Mutations in a minibinder against mitochondrial ribosome-recycling factor

The site on mitochondrial ribosome-recycling factor posed the problem of covering a largely nonpolar helical surface while accommodating the charged side chains along it and a strand at its edge. The starting binder was a 93-residue minibinder with two helices facing this surface. All structures and outcomes described here were computed, and no binding was measured.

Target sequence: MSYSRVILKMNVLLNSKTLSLIFLLGSLDSITVVTADGKLALNQISQISMKSPQLILVNMASFPECTAAAIKAIRESGMNLNPEVEGTLIRVPIPK

Starting binder sequence: SEEEEEEREIRRIIRMLRRLIRLLRLIIQIIRRMIRRALRRIRNGNGEGEAQLRFLQRQLRRLRRLLAELEEDLRELERELEKVERQRRREQQ

Each round mutated the reference, meaning the best design up to that point, and was compared with it. Residues belong to the binder unless marked as the target's.

Round 1. The mutation p.Asp73Leu, in helix 2, was far inferior by the score and was discarded. Asp73 had rested against target Val6 and formed a salt bridge with target Lys9. With leucine, the binder could not be placed with confidence. Removing the lysine's charge partner was a plausible cause.

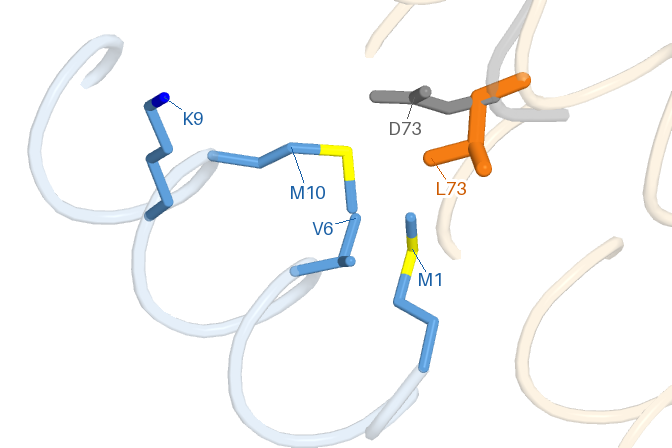
The mutation p.Asp73Leu is shown with the old side chain in gray, the new one in orange, and target Met1, Val6, Lys9 and Met10 in blue. Dashes in these pictures mark polar contacts in a single prediction; a bond that most other predictions lack is treated as absent in the text.

Round 2. With p.Leu63Tyr, in helix 2, the design came out ahead in the prediction and became the reference. Tyrosine kept leucine's contact with target Leu19 and added a hydrogen bond to that residue's backbone, while Ile27 gained contact with target Phe23. A ring tipped with a hydroxyl probably suited a spot offering both nonpolar surface and an accessible backbone group.

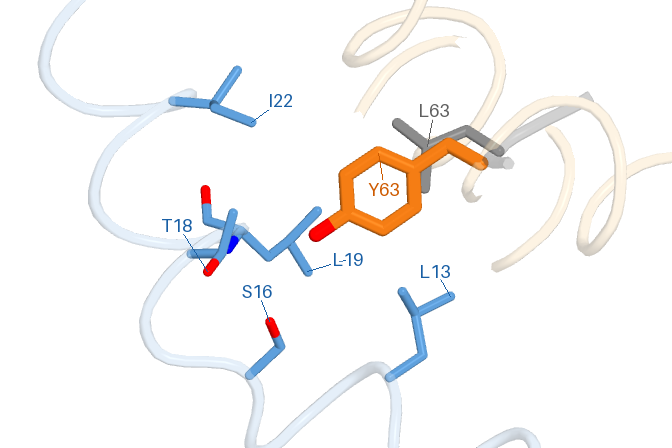
The mutation p.Leu63Tyr is shown with target Ser16, Thr18, Leu19 and Ile22.

Round 3. The helix 2 mutation p.Leu56Phe proved far superior by the score and was carried forward. Leu56 had made no lasting contact with the target, whereas phenylalanine reached target Leu25. Arg41 also gained a hydrogen bond to the backbone of target Ile48. The larger ring apparently covered nonpolar surface beyond leucine's reach.

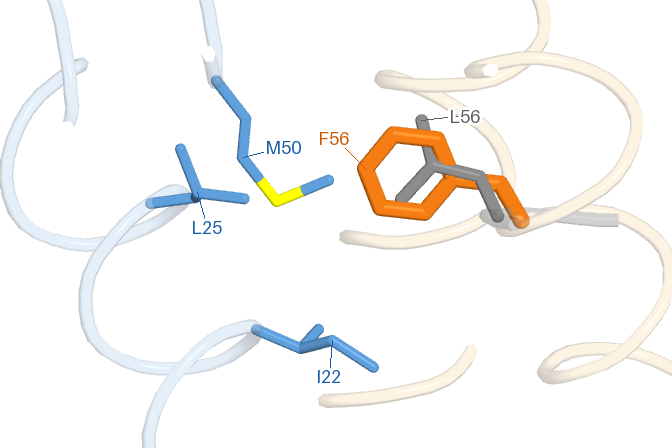
The mutation p.Leu56Phe is shown with target Ile22, Leu25 and Met50.

Round 4. Introducing p.Met16Thr into helix 1 left the prediction about level, so the reference stood. Threonine still lay against target Met10, suggesting that methionine's length was unnecessary. New contacts of Glu48 with target Lys51 and of Phe56 with target Met50 brought no evident benefit.

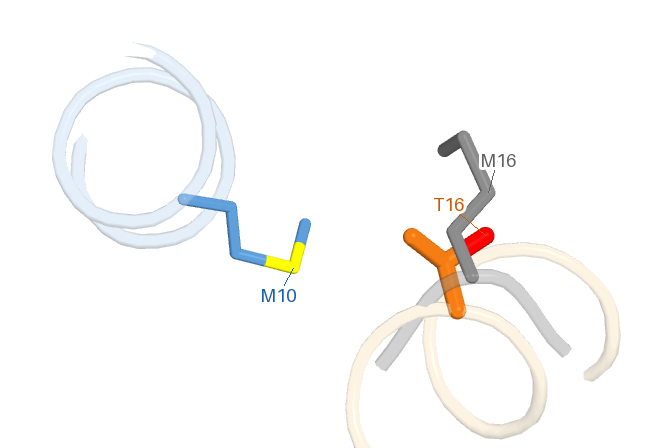
The mutation p.Met16Thr is shown with target Met10.

Round 5. The design carrying p.Asp73Arg, in helix 2, came out far behind in the prediction and was dropped. Arginine lay against target Met1 and Tyr3, giving up aspartate's contact with target Val6 and its salt bridge to target Lys9. Leu70 lost that lysine too. Together with round 1, this suggested that the position needed a negative charge, which neither leucine nor arginine could supply.

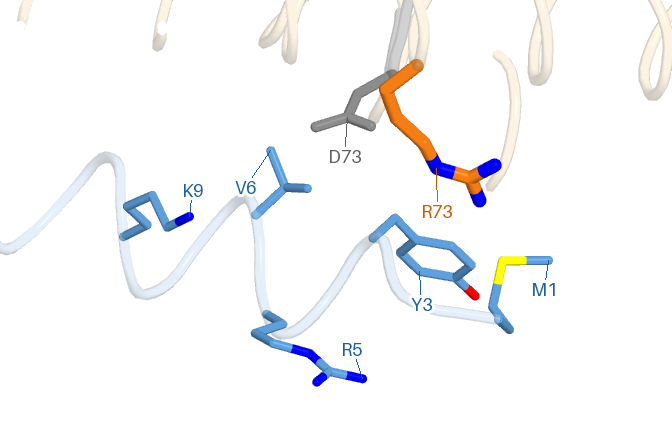
The mutation p.Asp73Arg is shown with target Met1, Tyr3, Arg5, Val6 and Lys9.

Round 6. The score was essentially unchanged by p.Leu23Ile, in helix 1, which was not kept. Leucine had only grazed target Leu19, and isoleucine found no consistent partner, so there was probably little to lose. Leu70 also lost contact with target Lys9, without apparent cost.

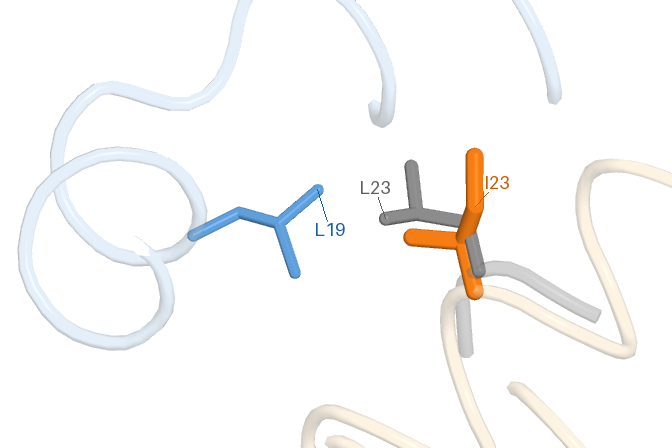
The mutation p.Leu23Ile is shown with target Leu19.

Round 7. Together, p.Met34Phe in helix 1 and p.Gln52Glu in helix 2 were superior by the score, and both entered the reference. Phe34 retained methionine's contact with target Leu25 and extended to target Ile48. Gln52 had only brushed target Ser49 and Met50, but glutamate settled against both and hydrogen-bonded to the backbone of the latter. Phe56 gained target Met50 and Asp73 gained target Met1, while Arg41 lost its backbone hydrogen bond. Closer engagement of the target's strand probably helped, although neither mutation could be credited separately.

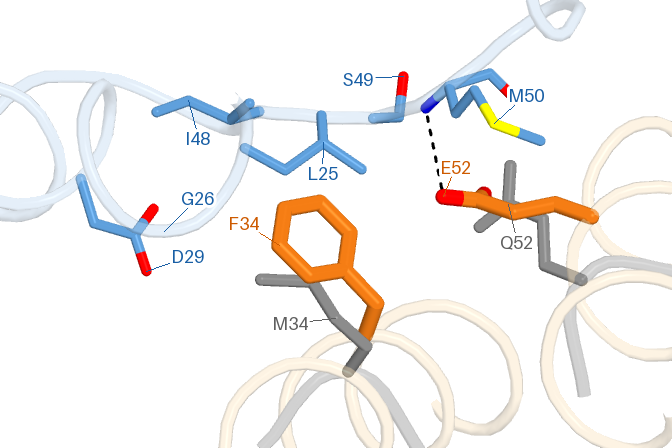
The mutations p.Met34Phe and p.Gln52Glu are shown with target Leu25, Ile48, Ser49 and Met50.

Round 8. Combining p.Leu26Met in helix 1 with p.Glu76Asp in helix 2 gave a near tie in the prediction, and neither was retained. Position 26 lost its contact with target Phe23, and both position 76 and Asp73 lost theirs with target Met1. These contacts appeared to contribute little.

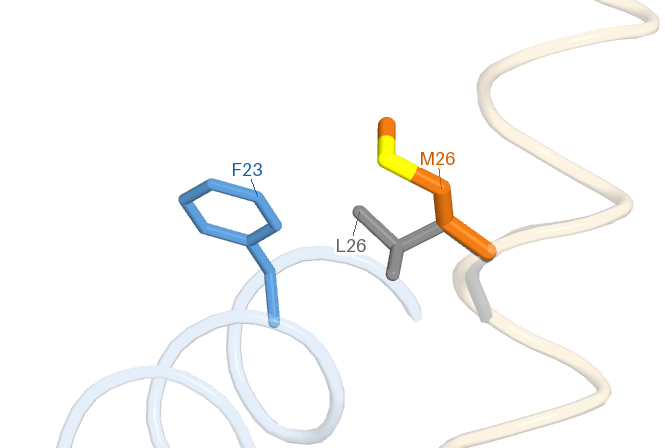
The mutation p.Leu26Met is shown with target Phe23.

Round 9. In helix 1, p.Ile30His was inferior by the score and was set aside. Isoleucine had covered target Ile22 and Gly26, whereas histidine kept only the glycine. Leu26, Phe34 and Asp73 lost target Phe23, Ile48 and Met1, respectively, although Phe55 gained target Leu21 and Tyr63 gained target Thr18. A polar side chain was probably a poorer match for this nonpolar patch.

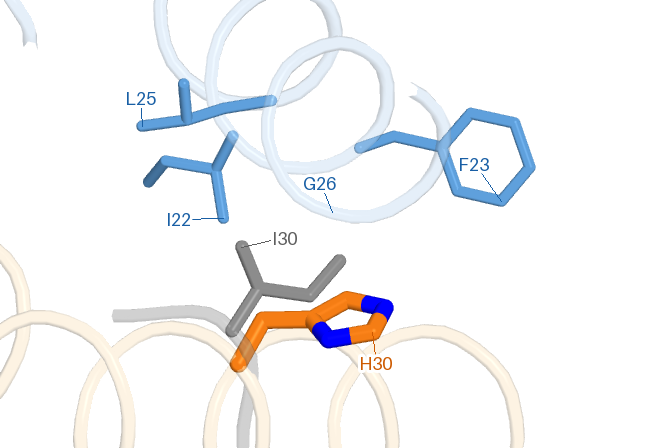
The mutation p.Ile30His is shown with target Ile22, Phe23, Leu25 and Gly26.

Round 10. The helix 1 pair p.Leu20Val and p.Leu26Met came out roughly even with the reference, which remained in place. The shorter valine held target Met10 and Leu14 but no longer reached target Leu13. Met26 again missed target Phe23, and Tyr63 lost its nonpolar contact with target Leu19. Position 20 thus seemed to tolerate a somewhat smaller aliphatic side chain.

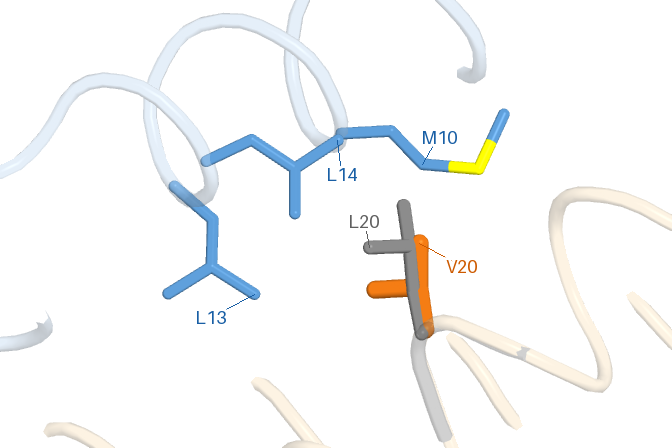
The mutation p.Leu20Val is shown with target Met10, Leu13 and Leu14.

Round 11. Alone, p.Glu76Asp in helix 2 made no appreciable difference to the score and was not adopted. Shortening the acid reduced its contact with target Met1 to a light touch, consistent with the minor role inferred in round 8.

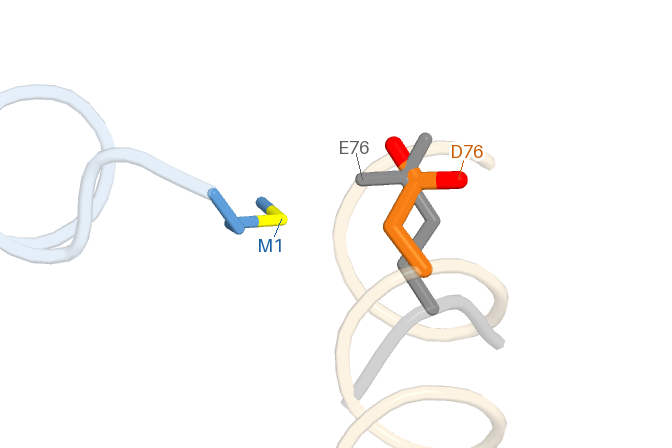
The mutation p.Glu76Asp is shown with target Met1.

Round 12. With p.Ile30Arg in helix 1 and p.Glu52Ser in helix 2, the design fell far behind in the prediction, and the reference was retained. No reliable binding arrangement emerged. Arginine introduced a charge where isoleucine had met target Ile22 and Gly26, and serine may have been too short to reproduce glutamate's hydrogen bond to the backbone of target Met50. Either or both could have been responsible.

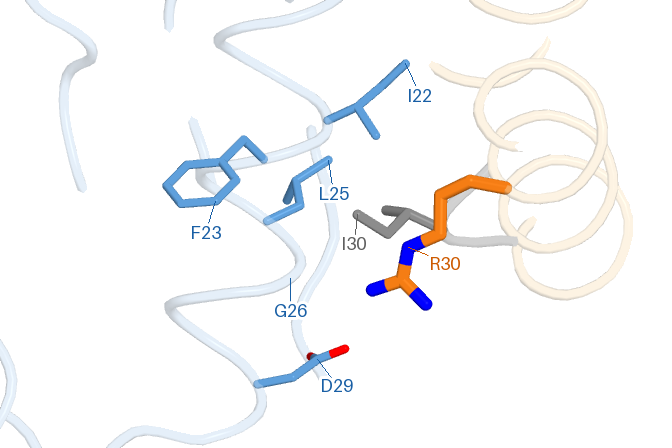
The mutation p.Ile30Arg is shown with target Ile22, Phe23, Leu25, Gly26 and Asp29.

Round 13. On its own, p.Leu26Met in helix 1 was comparable by the score and was not carried forward. This time methionine preserved the contact with target Phe23, and Glu80 gained one with target Met1. Since the outcome was similar whether or not Met26 met the ring, that contact seemed dispensable.

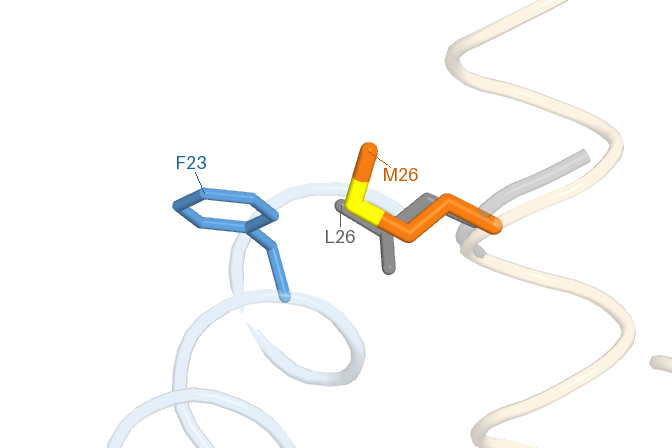
The mutation p.Leu26Met is shown with target Phe23.

Round 14. Pairing p.Ile31Leu in helix 1 with p.Phe56Asn in helix 2 gave a design far inferior by the score, and both were discarded. Leu31 preserved the contact with target Ile22, but the small, polar Asn56 lost target Leu25 and Met50. Phe34 also lost target Ile48, and Glu52 lost both target Ser49 and its backbone hydrogen bond. In light of round 3, removal of the ring was the likelier cause, though it was not isolated here.

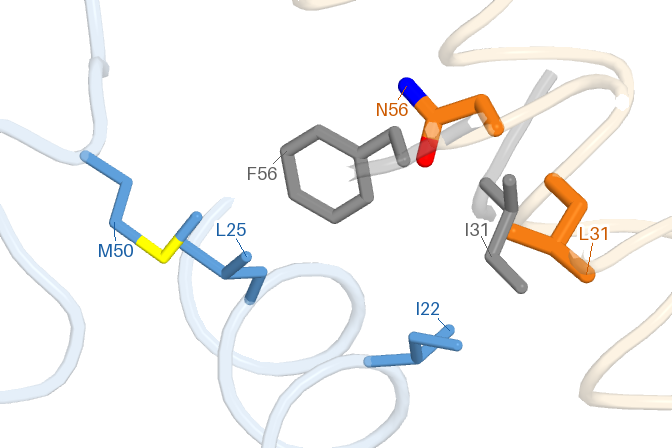
The mutations p.Phe56Asn and p.Ile31Leu are shown with target Ile22, Leu25 and Met50.

Round 15. The prediction placed p.Phe34Ile, in helix 1, far behind the reference, which stood. Isoleucine still met target Leu25 but fell short of target Ile48. Gln59 lost target Ile22, and Tyr63 lost its nonpolar contact with target Leu19. Being hydrophobic was apparently not enough at this position, where phenylalanine could span from the target's helix to its strand.

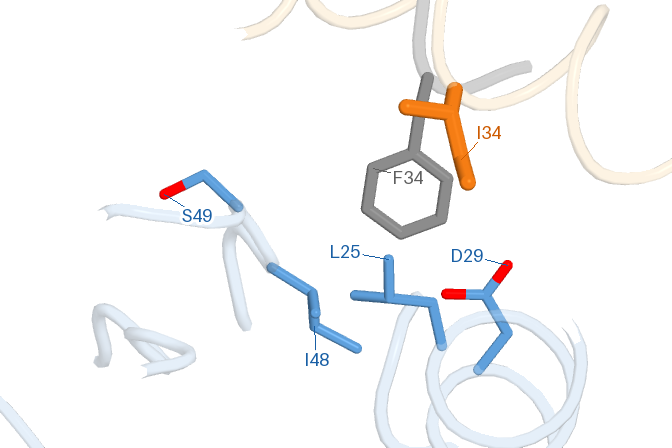
The mutation p.Phe34Ile is shown with target Leu25, Asp29, Ile48 and Ser49.

Round 16. Neither ahead nor behind in the prediction, the combination of p.Leu23Ile in helix 1 and p.Glu80Val in helix 2 was not kept. Position 23 lost the contact with target Phe23 that it made in this reference. Glu80 had lain against target Tyr3 and hydrogen-bonded to it, whereas valine only skimmed target Met1 and Tyr3. Leu26 and Asp73 also lost target Phe23 and Met1, respectively. Even the hydrogen bond appeared expendable.

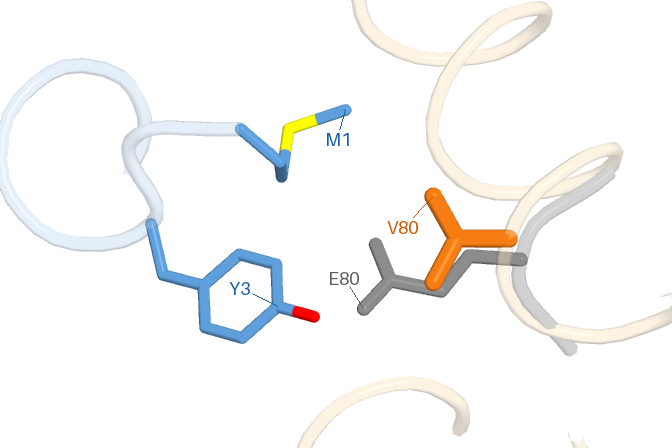
The mutation p.Glu80Val is shown with target Met1 and Tyr3.

Round 17. The helix 2 mutation p.Leu70Thr was far inferior by the score and was dropped. Leucine had lain along target Lys9, which the smaller, more polar threonine scarcely reached. Leu17, Leu20 and Leu26 lost target Met10, Leu14 and Phe23, respectively. Arg37 and Arg41 gained hydrogen bonds to the backbone of target Ile48, and Phe55 met target Pro53, but these did not compensate. The lysine contact had vanished harmlessly in round 6, so leucine's bulk may have mattered more for seating the helices.

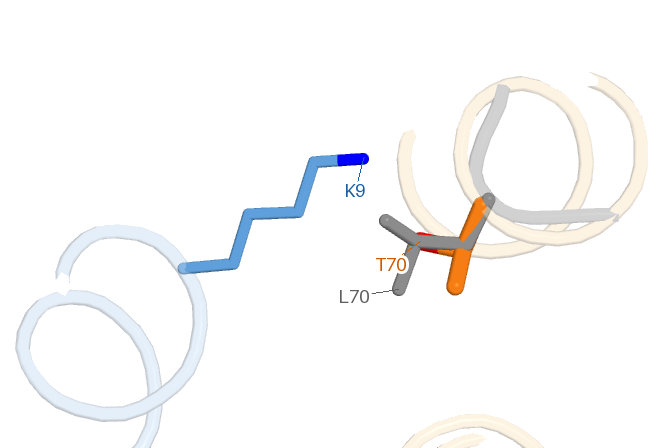
The mutation p.Leu70Thr is shown with target Lys9, with the old binder laid onto the new pose.

Round 18. Under p.Leu24Ala, in helix 1, the design came out far behind in the prediction, leaving the reference unchanged. Alanine kept only a trace of leucine's contact with target Leu13, and the binder shifted. Leu23 took up that target residue, Met16 moved from target Met10 to target Tyr3 and Val6, and Leu17 and Leu20 lost target Met10 and Leu14, respectively. Leu24 had probably helped hold helix 1 in register.

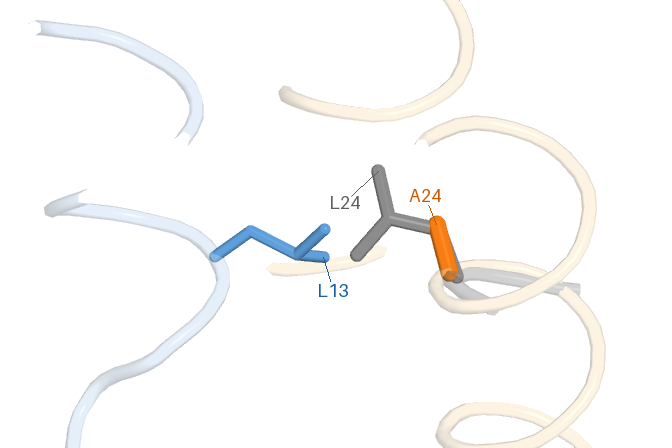
The mutation p.Leu24Ala is shown with target Leu13, with the old binder laid onto the new pose.

Round 19. With p.Met16Gly in helix 1, the score stayed about the same, and the mutation was not adopted. Contact with target Met10 became marginal, and Asp73 lost target Met1. As in round 4, the methionine side chain seemed unnecessary.

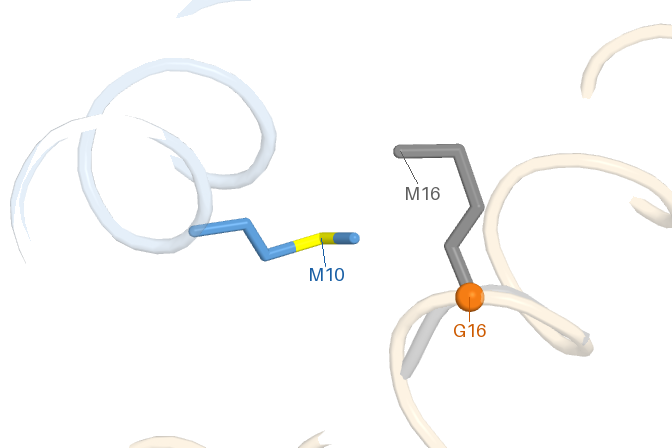
The mutation p.Met16Gly is shown with target Met10.

The best design overall was the reference established in round 7, carrying p.Met34Phe, p.Gln52Glu, p.Leu56Phe and p.Leu63Tyr. It was far superior to the starting binder by the score, and its interface was predicted with confidence.

Final binder sequence: SEEEEEEREIRRIIRMLRRLIRLLRLIIQIIRRFIRRALRRIRNGNGEGEAELRFFQRQLRRYRRLLAELEEDLRELERELEKVERQRRREQQ

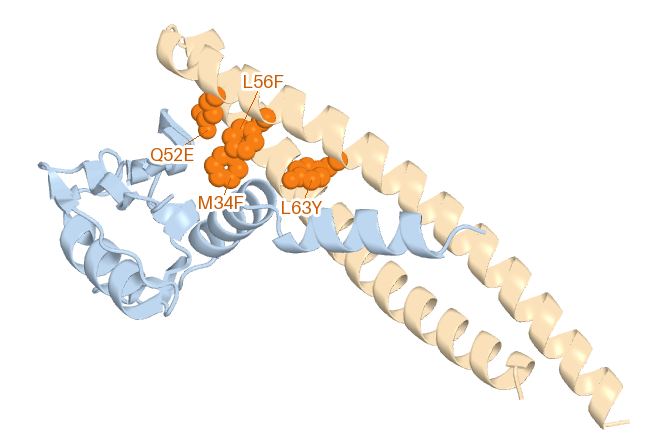
The whole final complex is shown with the target in pale blue, the binder in pale orange and the side chains that differ from the start as orange spheres.

For this target, the predictions favored aromatic side chains at binder positions 34 and 56, linking target Leu25 to Ile48 and Met50 on the target's strand. They also favored Tyr63, which in the final model hydrogen-bonded to target Ser16 and the backbone of target Leu19. Glu52 engaged the strand's backbone, although its own contribution was never isolated. Along the target's helical surface, the preferred residues were an acidic Asp73 and a bulky Leu70 at target Lys9, Leu24 against target Leu13, and a nonpolar Ile30 against target Ile22 and Gly26. Positions 16, 20, 23, 26, 76 and 80 tolerated the substitutions tried. The predictions argued against removing the charge opposite target Lys9, shrinking positions 24, 34, 56 or 70, and placing a polar side chain at position 30.